The target is an anti-sigma factor antagonist from Streptomycetaceae.

Target sequence: MIVRLDGAVDLEDRHPLQQALARVVQSRPPRLIVDLTGLAFCHSVCLNALLTARRRARAVGVEMVLAAPPPQTRRVLEITGADEVFTICSDVRSALADTCPPHSP

Starting binder: QEFRGEGVRARVDVEPLPDDRVRVVLEVEYLKDGQPATRRREFVEPFDRPFELRGRFVLILDDENELNIRMDAAGRVEEVVFVKDDREYVLN

All structures and binding outcomes here are computational predictions, and none has been measured.

## Variant 1: positions 43, 45, 58 and 86

What happens when the starting binder takes F43→Y, E45→L, V58→S and D86→E?

Result: It comes out far behind in the prediction, with no reliable bound structure. In the baseline, binder F43 and E45 lie against target I79, V58 meets target S44 and L47, and E45 and D86 pair with target R75 and R55. Leucine cannot form a salt bridge and serine offers little nonpolar surface, so either could contribute.

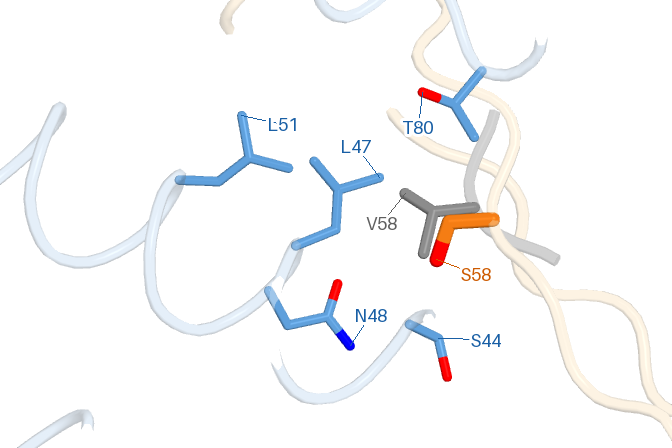
V58→S beside target S44, L47 and L51, with the old side chain gray, the new one orange and target residues blue. Here and below, any dashes link polar atoms that lie close in one sampled model; the text goes by what most predictions agree on, which may be fewer bonds.

## Variant 2: positions 50, 51, 59 and 88

How do P50→N, F51→A, L59→Y and E88→D fare?

Result: The prediction puts them far behind and finds no dependable pose. Alanine removes the loop ring that rests on target V76, and aspartate shortens the side chain that reaches target R14. Binder P50 and L59 only graze the target, so their replacements may act through the binder's shape.

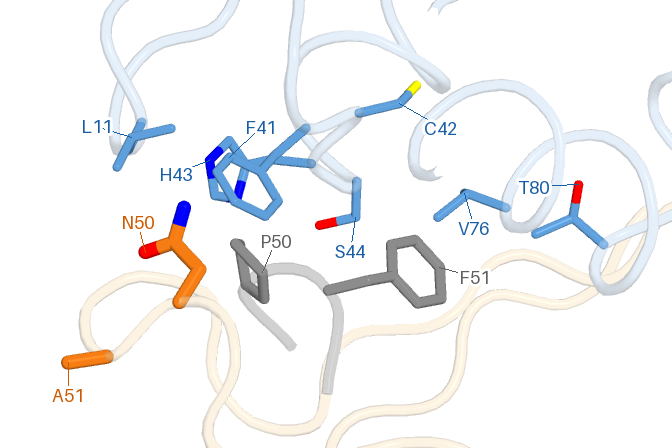
F51→A and P50→N, overlaid on the earlier pose, near target F41 and V76.

## Variant 3: positions 49, 59 and 68

What do R49→K, L59→I and N68→K do?

Result: This variant comes out far behind. Binder K49 loses R49's unfavorable closeness to target R75, and I59 stays marginal. K68 gives up the hydrogen bond to target N48, while binder E66 leaves target L51 and E88 leaves target R14. These losses seem to outweigh a new contact between binder L53 and target H43.

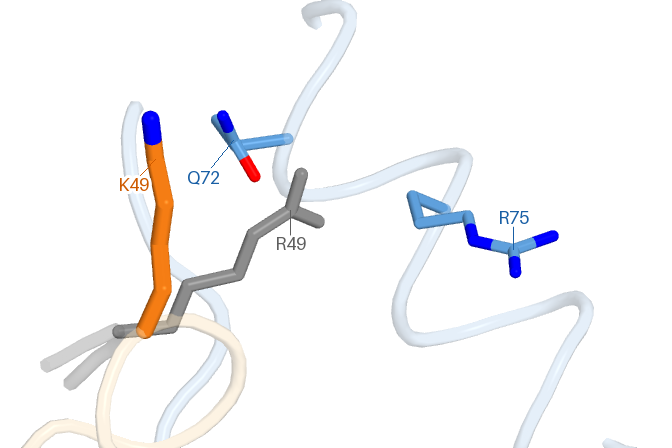
R49→K near target Q72 and R75.

## Variant 4: positions 51, 53, 56 and 60

What follows from F51→W, L53→A, R56→I and I60→V?

Result: The prediction is about level, and the baseline stays. Binder W51 adds target F41 to its contact with V76, the A53 backbone bonds to target S44, and I56 rests on S44 as arginine did. V60 keeps isoleucine's contacts and adds packing on target T80. The extra contacts bring no net predicted gain.

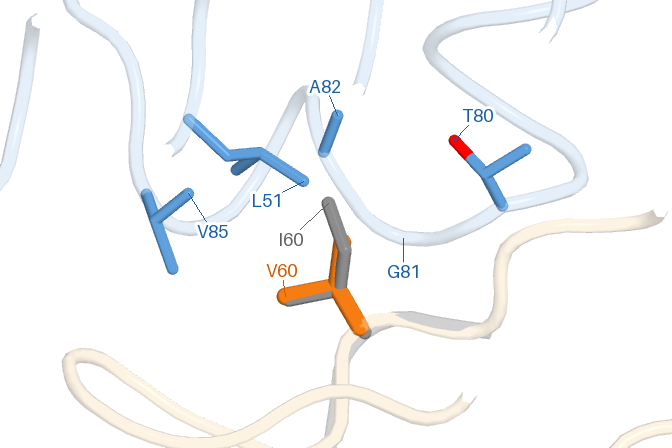
I60→V among target L51, T80, G81, A82 and V85.

## Variant 5: positions 53, 56 and 60

What about L53→A, R56→I and I60→V, with binder F51 retained?

Result: These come out ahead and form the new baseline. Binder V60 sits against target L51, T80, G81, A82 and V85, keeping the backbone hydrogen bond to T80. I56 still meets target S44, and A53, like leucine, has no lasting contact. The β-branched isoleucine and valine both suit strand 5, but the three replacements share the credit. Since variant 4 differs only by W51, tryptophan appears to cancel their benefit.

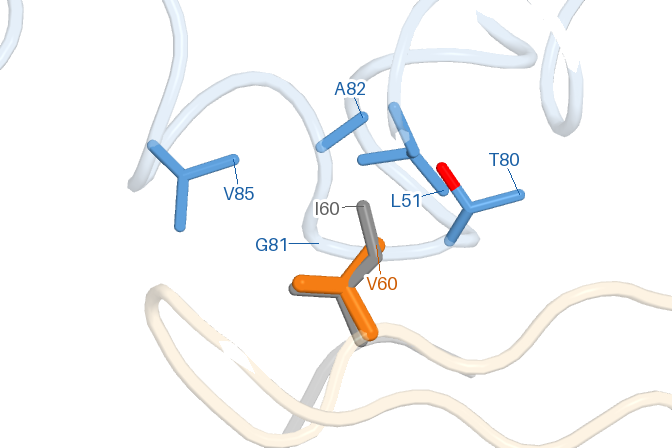
I60→V beside target L51, T80, A82 and V85.

## Variant 6: positions 45, 54 and 83

How does the baseline respond to E45→A, R54→G and V83→F?

Result: The variant lands far behind in the prediction. Binder E45's salt bridge to target R75 and packing on I79 disappear, as does binder R54's contact with target V45. F83 finds no partner. Binder D86 and E88 also leave target T52 and R14, suggesting a wider shift that a new backbone bond from D63 to target R58 does not offset.

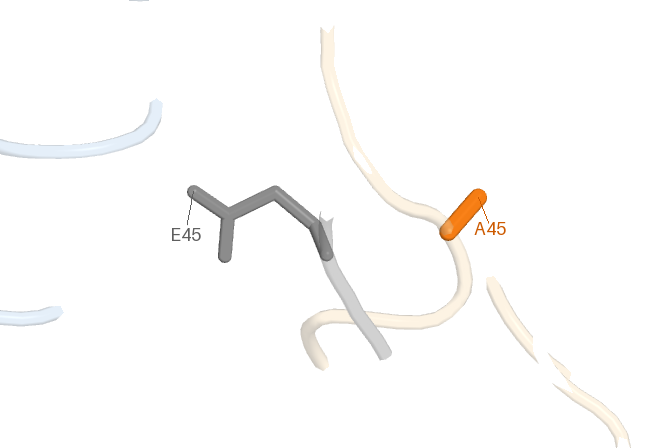
E45→A, with the old binder overlaid on the new pose and no target residue close enough to draw.

## Variant 7: positions 39, 49, 57 and 85

Where do R39→L, R49→K, F57→A and D85→K leave the binder?

Result: It comes out far behind, without a trustworthy pose. Leucine cannot keep binder R39's salt bridge to target E84, and alanine removes the ring covering target I79 and T80. Binder positions 49 and 85 make only glancing contacts, though K85 would put a positive charge near target R55.

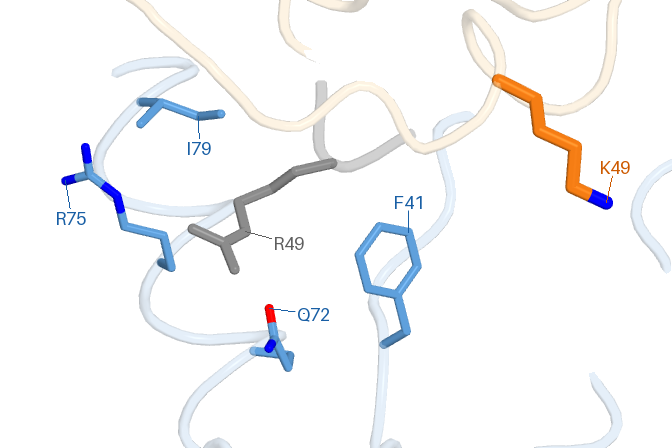
R49→K, overlaid on the earlier pose, near target F41, Q72, R75 and I79.

## Variant 8: positions 52, 59 and 63

What is the effect of E52→S, L59→M and D63→V?

Result: Predicted binding falls far behind. Binder V63 keeps its backbone bond to target R54 but loses aspartate's salt bridges and packing with target R54 and R58, a plausible cost beside two arginines. S52 lets go of target H43, and M59 remains peripheral. Binder N68's bond to target N48 also goes.

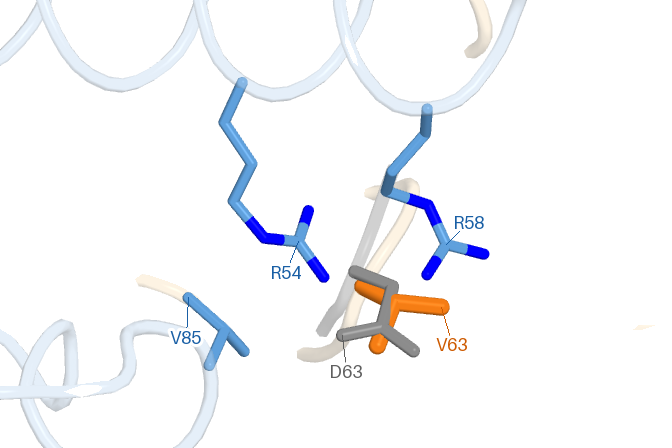
D63→V near target R54, R58 and V85.

## Variant 9: positions 49, 53 and 54

How do R49→F, A53→E and R54→G compare with the baseline?

Result: They come out behind. Binder F49 gains nonpolar contact with target V76 and I79, but E45 loses both I79 and its salt bridge to target R75, so the ring may displace a useful neighbor. G54 gives up target V45, and position 53 still has no steady partner.

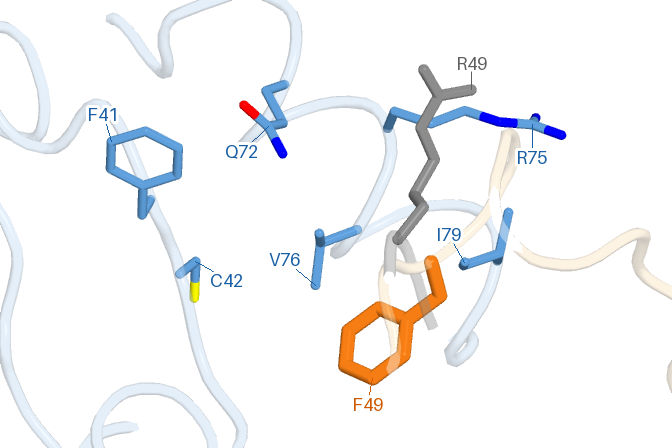
R49→F among target F41, R75, V76 and I79.

## Variant 10: positions 39, 53, 58 and 62

What comes of R39→Q, A53→E, V58→F and D62→Y?

Result: No convincing complex is predicted, and the variant is far behind. Glutamine lacks the charge that pairs with target E84, and phenylalanine may be too bulky where binder V58 meets target S44 and L47. Binder A53 and D62 have little contact to lose.

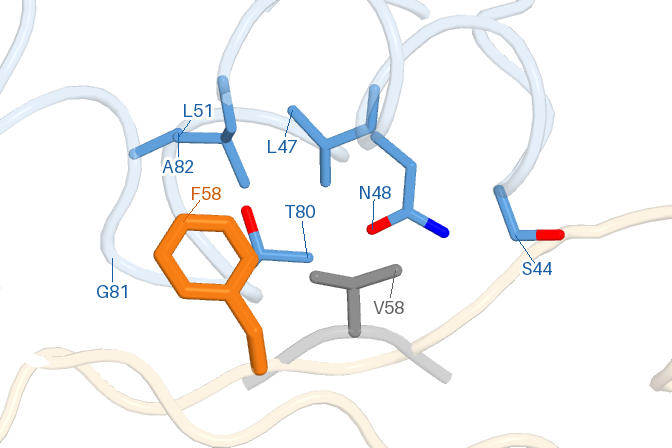
V58→F beside target S44, L47, N48 and L51.

## Variant 11: positions 54, 58, 63 and 88

How does the set R54→Y, V58→I, D63→L and E88→D perform?

Result: It trails far behind in the prediction. Binder Y54 retains target V45, while I58 moves off target S44 to lie against L47, N48 and L51. L63 trades its salt bridges for packing on target V85, and the shorter D88 misses target R14. Binder N68's hydrogen bond goes too, so the added packing seems a poor exchange for polar partners.

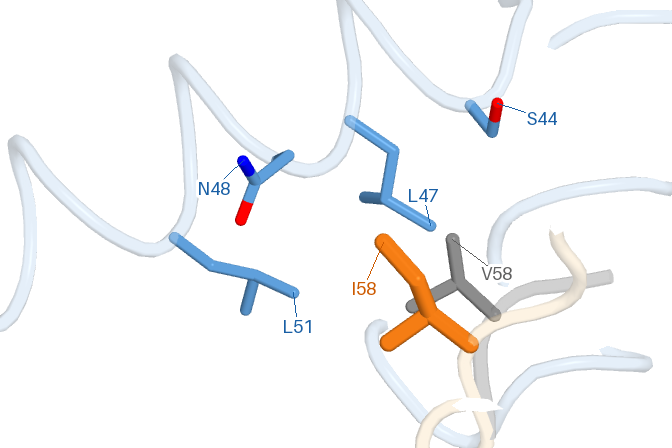
V58→I beside target S44, L47, N48 and L51.

## Variant 12: positions 52, 54 and 68

What changes with E52→H, R54→Y and N68→S?

Result: The binder comes out far behind. Its Y54 swaps target V45 for F41 and H43, while H52 loses glutamate's contact with H43. Serine at 68 appears too short to reach target N48, and binder D86 comes away from target T52.

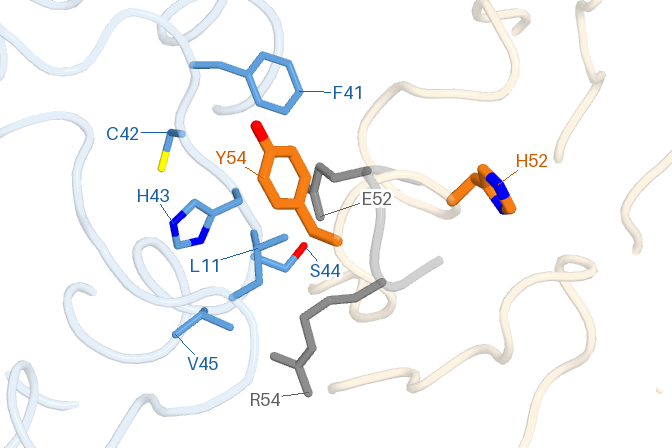
R54→Y and E52→H near target F41, H43 and V45.

## Variant 13: positions 50, 66, 85 and 86

What do P50→V, E66→Y, D85→N and D86→G bring?

Result: This variant comes out ahead, and all four replacements enter the baseline. Binder Y66 keeps the contact with target L51 and adds a hydrogen bond to target N48. A ring with a hydroxyl suits that mixed surface, though its share of the gain is not isolated. Positions 66 and 86 both surrender salt bridges to target R55, and G86 leaves target T52, so those contacts look dispensable here. V50 and N85 remain marginal.

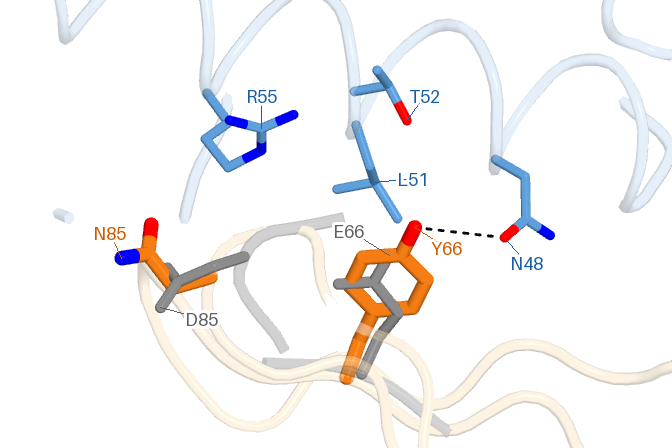
E66→Y and D85→N near target N48, L51, T52 and R55.

## Variant 14: positions 54, 56, 85 and 86

How do R54→Y, I56→H, N85→D and G86→D work together?

Result: The prediction places them behind the baseline. Binder D86 forms salt bridges with target R55 and R56, while D85 only brushes R55. Y54 exchanges target V45 and a bond to the L11 backbone for packing on L11 and E12 and a bond to E12. H56 loosens from target S44, and binder D63 stops packing on target R54 and R58, losses that may outweigh the added charge pairs.

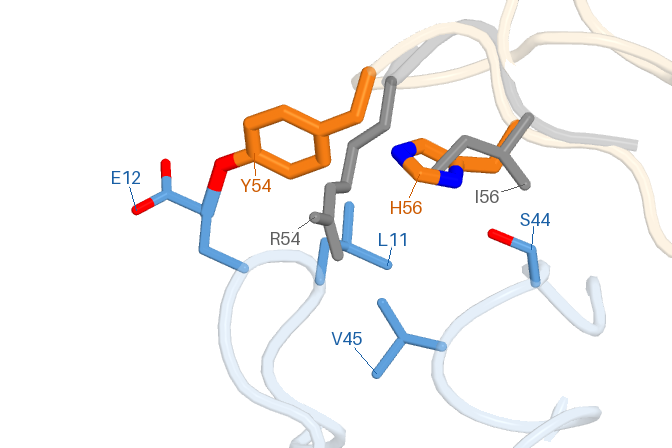
R54→Y and I56→H near target L11, E12, S44 and V45.

## Variant 15: positions 45, 52 and 57

What happens with E45→A, E52→R and F57→Y?

Result: The variant drops far behind. Binder A45 loses target R75 and I79, and R52 loses glutamate's packing on target F41, H43 and S44, along with its hydrogen bond to S44. Y57 leaves target I79 and T80 and merely skims S44, perhaps because a hydroxyl is unwelcome in that packed site.

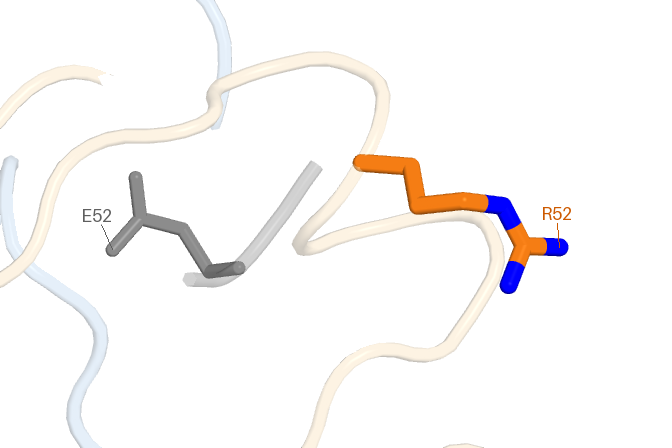
E52→R, with the old binder overlaid on the new pose and no target residue near enough to draw.

## Variant 16: positions 41, 59 and 68

Where do R41→F, L59→N and N68→Q stand?

Result: They come out far behind, with no well-supported pose. Phenylalanine cannot donate binder R41's hydrogen bonds to the backbone of target E78 and I79. Glutamine lengthens the side chain that bonds to target N48, and a polar residue at 59 may unsettle strand 5.

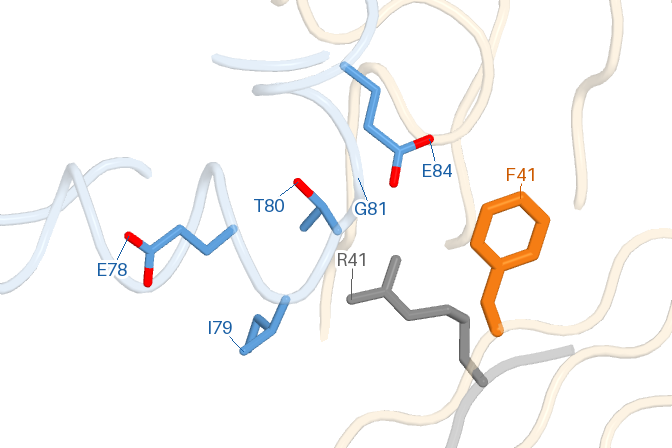
R41→F, overlaid on the earlier pose, near target E78, I79 and E84.

## Variant 17: positions 58, 63, 68 and 85

What is predicted for V58→Q, D63→L, N68→S and N85→Y?

Result: The combination is far behind. Binder Q58 keeps target S44 but loses nonpolar L47. L63 still lies against target R54 and R58, without the salt bridge or backbone bond to R54. S68 misses target N48, Y85 finds no partner, and binder E88 parts from target R14. The cost is probably spread over several sites.

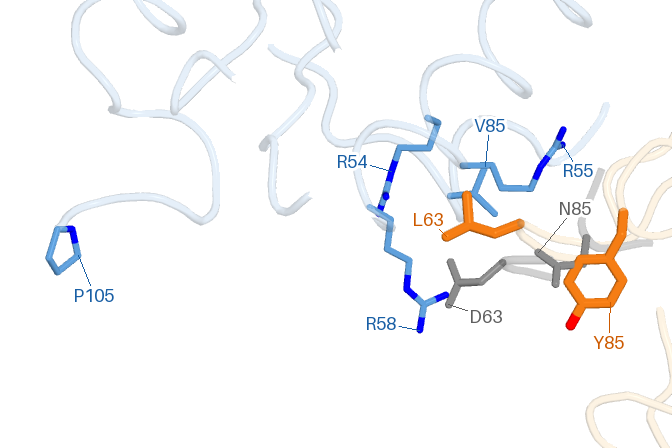
D63→L and N85→Y near target R54, R55 and R58.

## Variant 18: positions 49, 54 and 66

How does the binder fare with R49→F, R54→P and Y66→R?

Result: It ends up far behind, and its placement is uncertain. In this baseline, binder R49 lies against target F41, R75 and I79 and bonds to Q72, a bond phenylalanine cannot make. Proline cannot reproduce binder R54's bond to the target L11 backbone. R66 replaces the ring on target L51 and may be repelled by target R55.

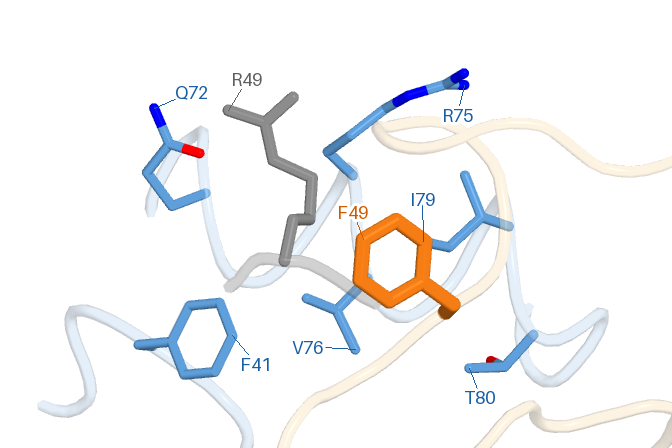
R49→F, overlaid on the earlier pose, near target F41, Q72, R75 and I79.

## Variant 19: positions 45, 57, 59 and 63

What do E45→D, F57→R, L59→V and D63→K produce?

Result: They come out far behind in the prediction. Binder D45 keeps its charge but loses target R75 and I79, suggesting that length matters. R57 abandons target I79 and T80, and V59 stays marginal. K63 retains only the backbone bond to target R54, with its positive charge poorly matched to the arginines there.

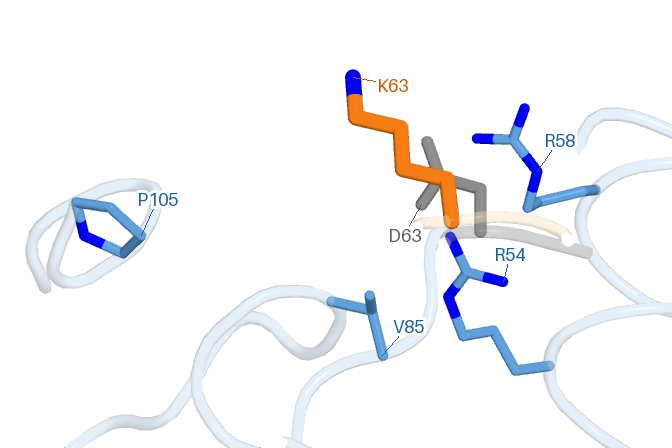
D63→K near target R54, R58 and V85.

## What this target wants from a binder

The best design overall is variant 13, which comes out ahead of the start with a confidently predicted interface. It carries P50→V, L53→A, R56→I, I60→V, E66→Y, D85→N and D86→G.

Final binder: QEFRGEGVRARVDVEPLPDDRVRVVLEVEYLKDGQPATRRREFVEPFDRVFEARGIFVLVLDDENYLNIRMDAAGRVEEVVFVKNGREYVLN

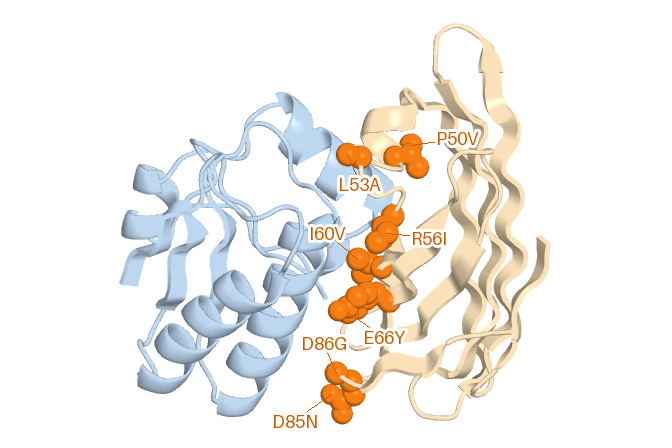
The final complex, with the target pale blue, the binder pale orange and side chains that differ from the start as orange spheres.

Every variant combines replacements, so preferences at single positions are inferences. The predictions favor a nonpolar strand 5 on the binder: I56 on target S44, F57 on target I79 and T80, a compact V58 on target S44 and L47, and V60 between target L51 and V85, with its backbone bonded to T80. Beside it, they favor binder Y66 covering target L51 and joining N68 in hydrogen bonds to target N48.

Around this center, they favor acids at binder 45, 63 and 88, facing target R75, R54 and R14, with glutamate's reach at 45 and 88. Binder E52 fits against target F41, H43 and S44. Binder arginines at 39, 41, 49 and 54 serve target E84, the E78 and I79 backbone, Q72 and the L11 backbone, respectively. Salt bridges to target R55 appear optional.

The predictions argue against removing or shortening these polar partners, putting bulky or polar side chains at binder 58, replacing F57, or enlarging F51 to tryptophan. Even binder L59, which hardly reaches the target, is replaced only in variants that come out far behind. Extra contact is not enough in these models, especially when it costs an existing hydrogen bond or packed surface.